Q: What is the starting design, and how does it sit on its target?

A: It is a 93-residue minibinder against a DUF4878 domain-containing protein from Chitinophagaceae.

Target: MKKLALLLVASLPLFWACNSNDETSAQQGENDIDAARMFIRSALDGKWKDARRLIVQDPVNVEDLETAERMADRRDALTQRNYREAQITIHDTRKVGDSVSIVTYSNTFKKQKDSVKVVRVGSQWLVDLKYSFPNTNAVQQ

Starting binder: EDLEEQLKSLEINLQDLLEFALVLPDRYQEIKKNGGPGENSRSKHFRRYISYFRRKMRNFMKRFDKFLEDLEEELDEEDDDDEDEEDERRFRR

Predicted starting complex, target first:
């Protein structure tokens, strides 16, 4: 019977598969900065389908994302290229409890600090754009 | 920050203002159509966009005022120097 415990070593491939899933879930749950960076990169690249998956899925967030997309669609080709080539700098992360983070960032083209709110929803961190439009710019210097 | 960098910053920020302003009329009409059941919900949503735009305009004007002060100081110094030398050369030729 205890020699069957050595056969549980043969189940290590199953643990590896679970670990991979667990690592992915834990990484998403702990990576508020990564959620912010992924959203900002998607927006800078004009990849709005990708950006859509990274926001809180309420109707106001969807409308705010569509507004951001329409703004970007008004850019000329050179400006769109400059945003695509820009690098993201994370300046600060302010945690508000265990489920909210305010991430302050800039990019190397615009060179202006802005903030984005990320919230934990289940096992994911998602952007809440309702913070970004009216109040986030009020706090920016 | 030198004047060329300030001017580039003004251009980028003005482009952002224009991009947002161009979206506002259509966004207003869509918010009116698709607002929640109450009139206050539609007003609050559009008021968010107007407040954002107003703040961006205020920040732009601060940047512009600083640039204007720096530019006027530099141009006044250059005009005084060139004007004196040009007048002497013209009369003493």
């Amino acid at each position: 019977m205890k020699k069957l415990a050595l056969l549980l070593v043969a189940s290590l491939p199953l643990f590896w598969a679970c670990n991979s899933n667990d690592e992915t879930s834990a990484q998403q749950g702990e990576n508020d900065i990564d959620a912010a960076r992924m959203f900002i990169r998607s927006a800078l690249d004009g990849k709005w389908k990708d950006a859509r998956r990274l926001i809180v899925q309420d109707p106001v967030n969807v409308e705010d994302l569509e507004t951001a997309e329409r703004m970007a669609d008004r850019r000329d080709a050179l400006t769109q290229r400059n945003y695509r080539e820009a690098q993201i700098t994370i300046h600060d992360t302010r945690k508000v409890g265990d489920s909210v983070s305010i991430v302050t960032y800039s990019n190397t083209f615009k060179k202006q600090k802005d903030s984005v709110k990320v919230v934990r929803v289940g096992s994911q961190w998602l952007v809440d754009l309702k913070y970004s439009f009216p109040n986030t710019n009020a706090v920016q210097q | 920050e030198d004047l060329e960098e300030q001017l580039k910053s003004l251009e980028i920020n003005l482009q952002d203002l224009l991009e947002f302003a161009l979206v506002l009329p259509d966004r207003y009409q869509e918010i009116k159509k698709n607002g929640g059941p109450g009139e206050n919900s539609r007003s609050k949503h559009f008021r968010r966009y107007i407040s954002y735009f107003r703040r961006k305009m205020r920040n732009f004007m601060k940047r512009f005022d600083k640039f204007l002060e720096d530019l006027e100081e530099e141009l006044d110094e250059e005009d005084d120097d060139d004007e004196d030398e040009e007048d002497e050369r013209r009369f003493r030729r």

Every structure here is a prediction, and binding is judged from those structures without any measurement. The binder's first helix lies along the target's stretch from E63 to R75 and reaches a loop at F109 and K110. Its second helix faces the target's V60, D64, T67 and F133.

Q: What does the substitution Y52R do?

A: It is predicted to destabilize the complex. The binder's Y52, in the second helix, packs against the target's F133 and N137, while arginine finds no lasting partner. A flexible, charged side chain probably suits the surface of F133 poorly. The starting design remains the parent sequence, the best so far and the basis for the next design.

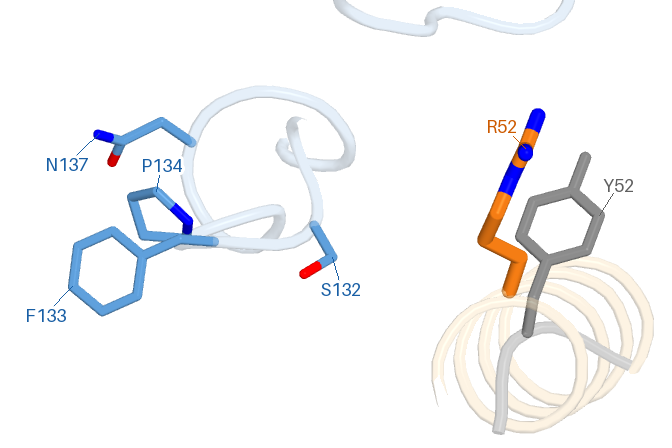
Y52R near the target's F133 and N137, with the old side chain gray, the new one orange and target residues blue. Dashes in these pictures mark polar contacts in a single prediction; a bond that most other predictions lack is treated as absent in the text.

Q: What about I12F together with E30I?

A: This design underperforms badly in silico. In the first helix, I12 rests against the target's F109 and K110, which phenylalanine only grazes. Isoleucine at 30 packs against the target's E63 but cannot keep the glutamate's salt bridge to R70. The binder shifts, and either substitution could be responsible.

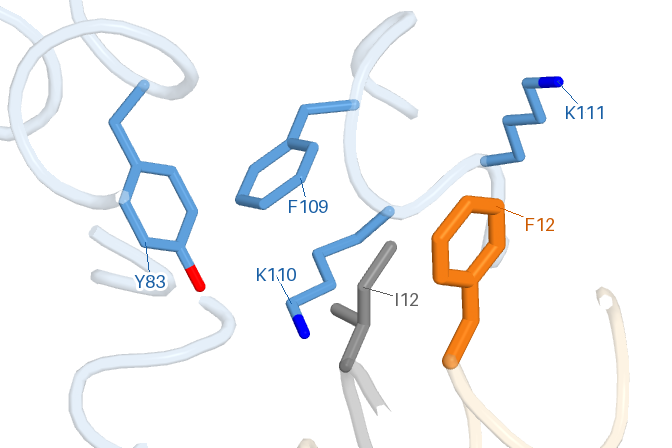
I12F beside the target's F109 and K110.

Q: And D26E, in the same helix?

A: Predicted stability is about unchanged. Aspartate hardly reaches the target's R70, whereas the longer glutamate forms salt bridges with R70 and R74. Exposed ion pairs compete with water, which may explain why they add so little. The parent sequence keeps D26.

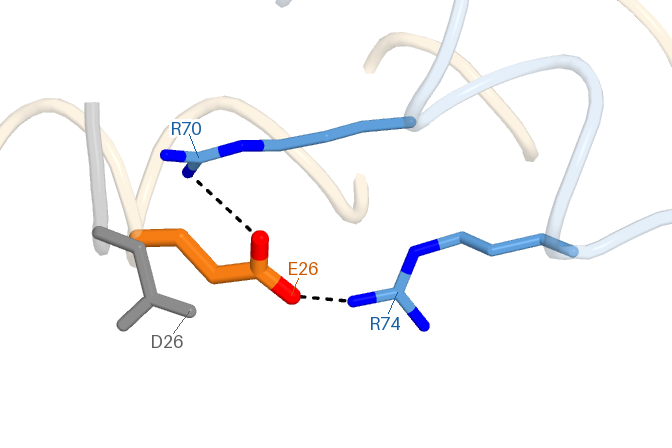
D26E with the target's R70 and R74.

Q: How does R55A fare?

A: It performs on a par with the parent sequence in silico. R55, in the second helix, lies against the target's N137, and alanine loses that contact. The interaction appears dispensable, but removing it gains nothing, so R55 stays.

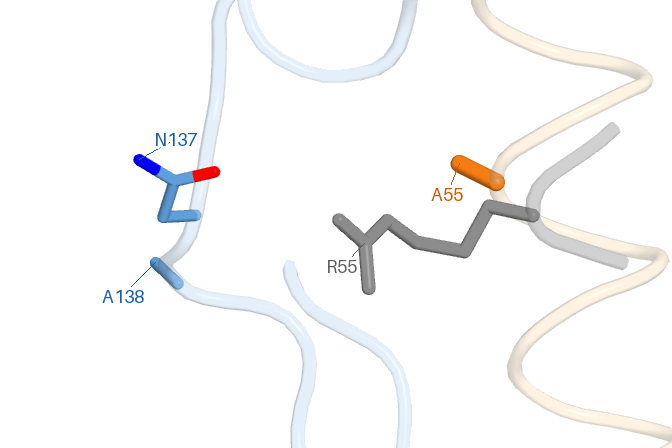
R55A near the target's N137 and A138.

Q: What happens with L22M?

A: The complex is predicted to be about as stable as before. Leucine and methionine both pack against the target's R74, so either nonpolar side chain seems adequate at this spot on the first helix. The substitution is not kept.

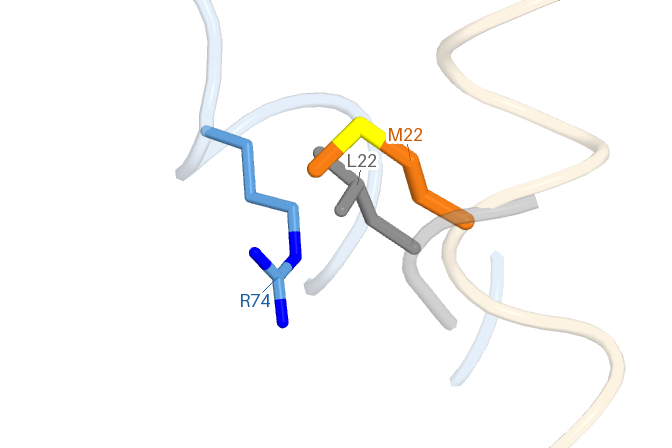
L22M beside the target's R74.

Q: What comes of combining D16E and R48A?

A: The pair underperforms in silico. Glutamate at 16 preserves the salt bridge to the target's K110. Alanine at 48, in the second helix, gives up arginine's salt bridge to the target's D64 and its packing on P134, and the binder moves. That loss is a plausible cause, though neither substitution is tested alone.

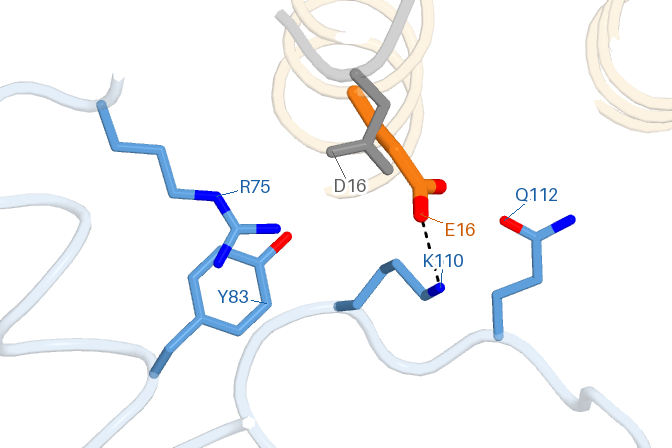
D16E among the target's R75, Y83, K110 and Q112.

Q: How does F20M turn out?

A: It is predicted to destabilize the complex greatly. The binder's F20 packs against both M71 and F133, bridging a target helix and a target loop. Methionine only brushes M71, and the binder's V23 and R27 lose contacts too. The broad, rigid ring probably fills this nonpolar patch in a way a thin chain cannot.

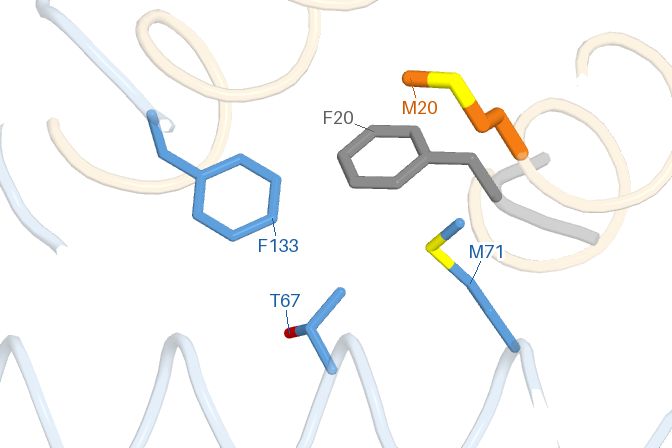
F20M with the target's T67, M71 and F133.

Q: And F20I, at the same position?

A: It underperforms by a wide margin in silico. Isoleucine makes no consistent contact with the target, the binder is displaced, and its L22 and V23 lose packing on the target's arginines. Both replacements are hydrophobic, which suggests that position 20 also needs the reach and shape of the ring.

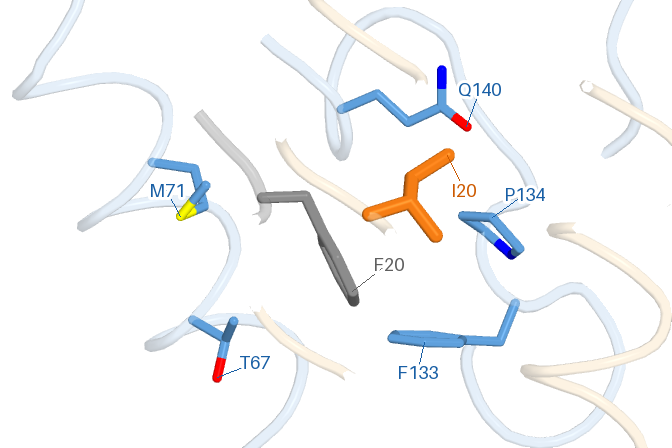
F20I near the target's T67, M71 and F133.

Q: What about D26N with R48K?

A: Together they are predicted to destabilize the complex severely. Asparagine removes a negative charge near the target's R70, and lysine changes the group that pairs with the target's D64. No reliable binding arrangement emerges, so the new contacts cannot be described.

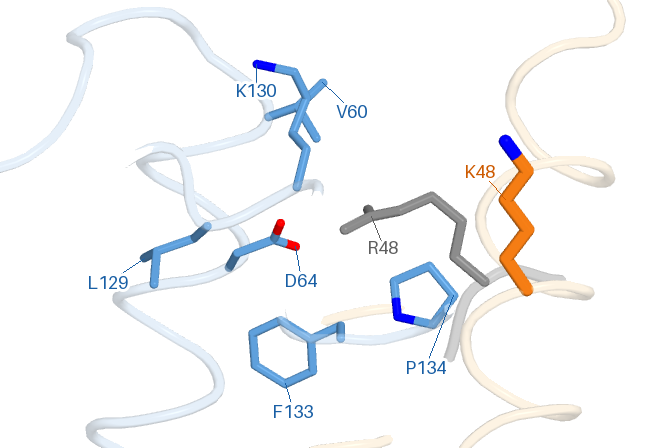
R48K laid onto the earlier design's pose, near the target's V60, D64, F133 and P134.

Q: What does D26N do alone?

A: It falls far short of the parent sequence in silico, again without a trustworthy placement. D26N is therefore enough for the drop, and the effect of R48K remains unknown. The faint contact of D26 with the target's R70 does not explain this. Since glutamate is tolerated, negative charge beside the target's arginines may be what matters.

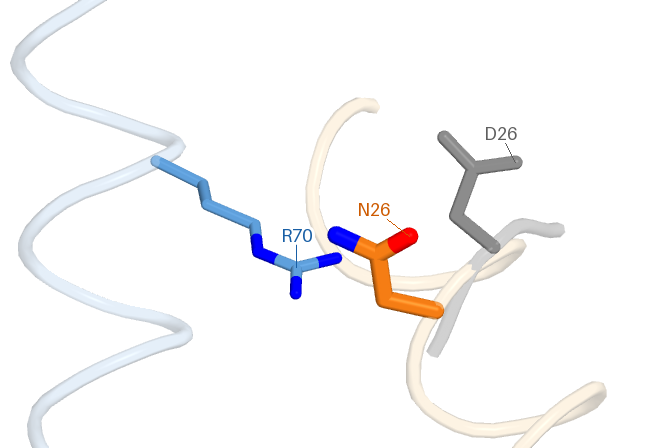
D26N laid onto the earlier design's pose, beside the target's R70.

Q: How does H45Y compare?

A: It is predicted to stabilize the complex. In the second helix, histidine packs on the target's V60 and hydrogen bonds to E63. Tyrosine packs on both and hydrogen bonds to the side chain and backbone of D64. The binder resettles, with S9 and N13 now touching the target's K110, although R27 loses its salt bridge to E66. A longer ring ending in a hydroxyl seems to suit this partly nonpolar, partly acidic surface. This design becomes the parent sequence.

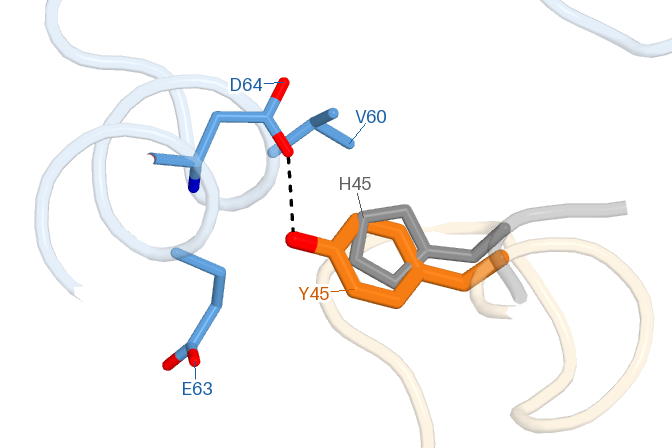
H45Y with the target's V60, E63 and D64.

Q: What does Y49L do on that background?

A: In silico it performs much like the new parent sequence. Y49, a turn along from Y45, hydrogen bonds to the target's D64 and T67 and packs on T67 and F133. Leucine only skims T67. The contacts do not explain why this costs so little, though a new salt bridge from the binder's E5 to the target's K111 might compensate. Y49 stays.

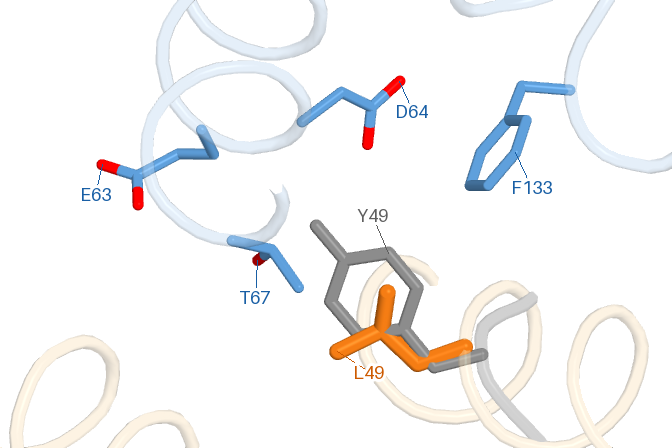
Y49L near the target's D64, T67 and F133.

Q: What about V23Y with R63S?

A: A large destabilization is predicted. V23, in the first helix, fits against the target's R70, M71 and R74. Tyrosine packs on T67 and M71 instead, and the binder shifts, breaking its R27 hydrogen bonds to the target's T67 and E63 backbone. Serine at binder position 63 also loses arginine's hydrogen bond to the target's Q112. The two effects cannot be separated.

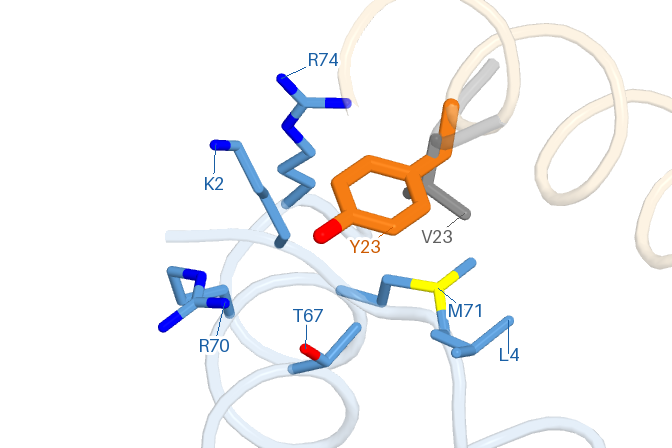
V23Y among the target's T67, R70, M71 and R74.

Q: How does Y52T fare?

A: Predicted stability hardly changes. Threonine still packs against the target's F133, as tyrosine does in the parent sequence. Position 52 therefore seems not to need a ring, and the earlier arginine result may reflect charge or lost packing. The substitution is not carried forward.

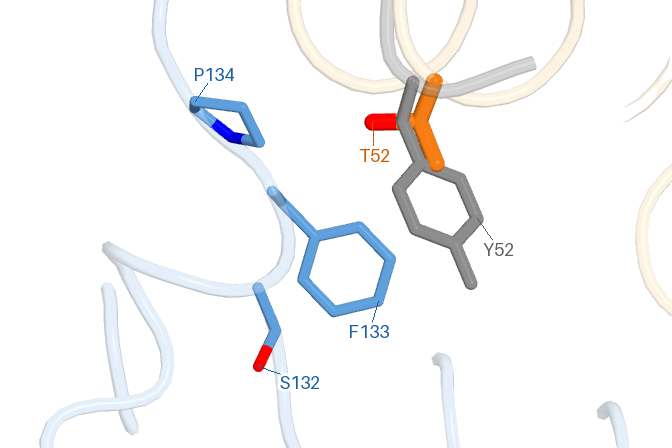
Y52T beside the target's S132, F133 and P134.

Q: And V23Y paired with R48Y?

A: This design underperforms heavily in silico. Y23 packs on the target's T67, M71 and R74 and hydrogen bonds to R70. Y48 packs on V60, D64, F133 and V139 and hydrogen bonds to D64, but lacks arginine's salt bridge there and its hydrogen bond to the F133 backbone. The binder moves, and Y45 comes off the target's V60. Either new ring may be disturbing the overall fit.

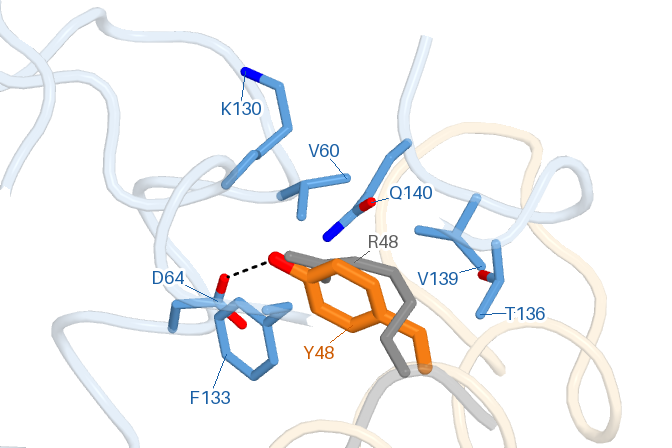
R48Y with the target's V60, D64, F133 and V139.

Q: What happens with V23W and R63N?

A: They are predicted to destabilize the complex sharply. Tryptophan packs on the target's T67 and M71 in place of valine's contacts with R70, M71 and R74, and asparagine scarcely reaches Q112. The binder shifts, and its R27 and Y45 lose hydrogen bonds. Each design with a large ring at 23 drops steeply, which suggests crowding, although each also carries a second substitution.

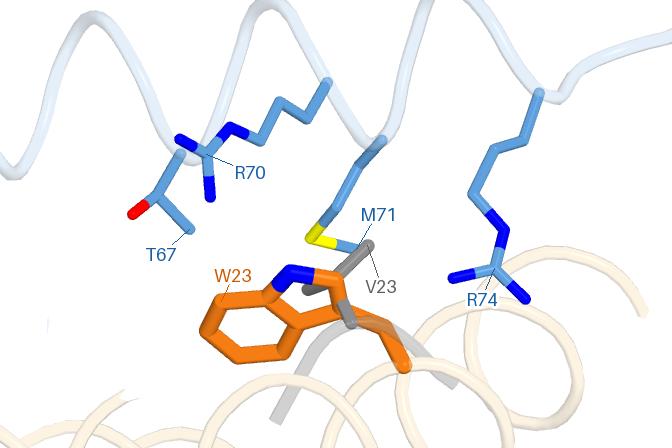
V23W among the target's T67, R70, M71 and R74.

Q: What do Q15K and E19A do together?

A: They outperform the parent sequence in silico. In the first helix, Q15 has no steady partner, whereas lysine forms a salt bridge with the target's D76. Alanine at 19 keeps the packing on M71 but gives up glutamate's salt bridge to R75, which the binder's D16 pairs with in this design. The new charge pair may help, as may the smaller side chain, but the credit cannot be divided. Both are kept.

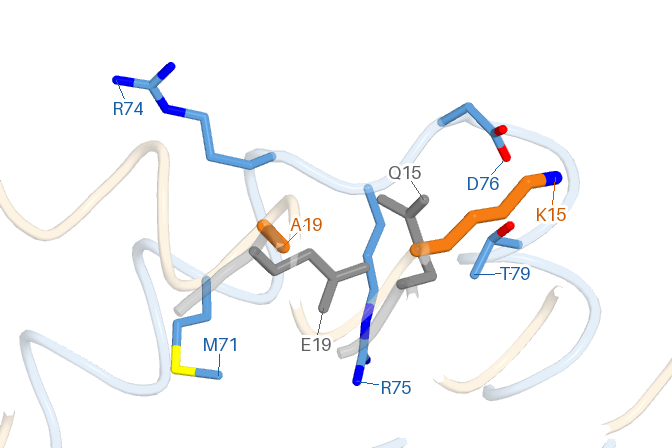
Q15K and E19A near the target's M71, R75 and D76.

Q: Which design is best overall?

A: The one carrying Q15K, E19A and H45Y. It outperforms the starting design in silico, and its interface is predicted with confidence.

Final binder: EDLEEQLKSLEINLKDLLAFALVLPDRYQEIKKNGGPGENSRSKYFRRYISYFRRKMRNFMKRFDKFLEDLEEELDEEDDDDEDEEDERRFRR

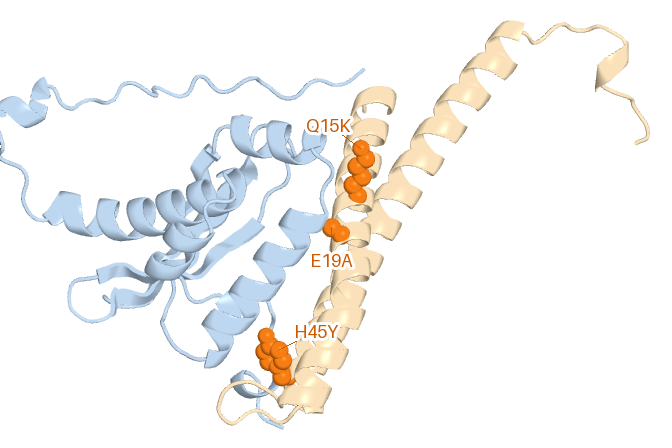
The final complex, with the target pale blue, the binder pale orange and the side chains that differ from the start as orange spheres.

Q: What does this target want from a binder?

A: The predictions favor a nonpolar center, with phenylalanine at binder position 20 spanning the target's M71 and F133, and probably a compact residue such as valine at 23. They favor tyrosine at 45 against the target's V60 and D64, and lysine at 15 toward D76 together with alanine at 19.

Around that center, they favor matched charges, most clearly an acid at 26 near the target's R70 and R74. The best design also pairs D16 with the target's R75 and K110, E30 with R70, and R48 with D64, and packs I12 on F109, though none of these is tested alone. Binder positions 22, 49 and 55 tolerate the substitutions tried, and 52 accepts threonine.

The predictions argue against methionine or isoleucine at 20, asparagine at 26 and arginine at 52, and more tentatively against large rings at 23 or giving up R48.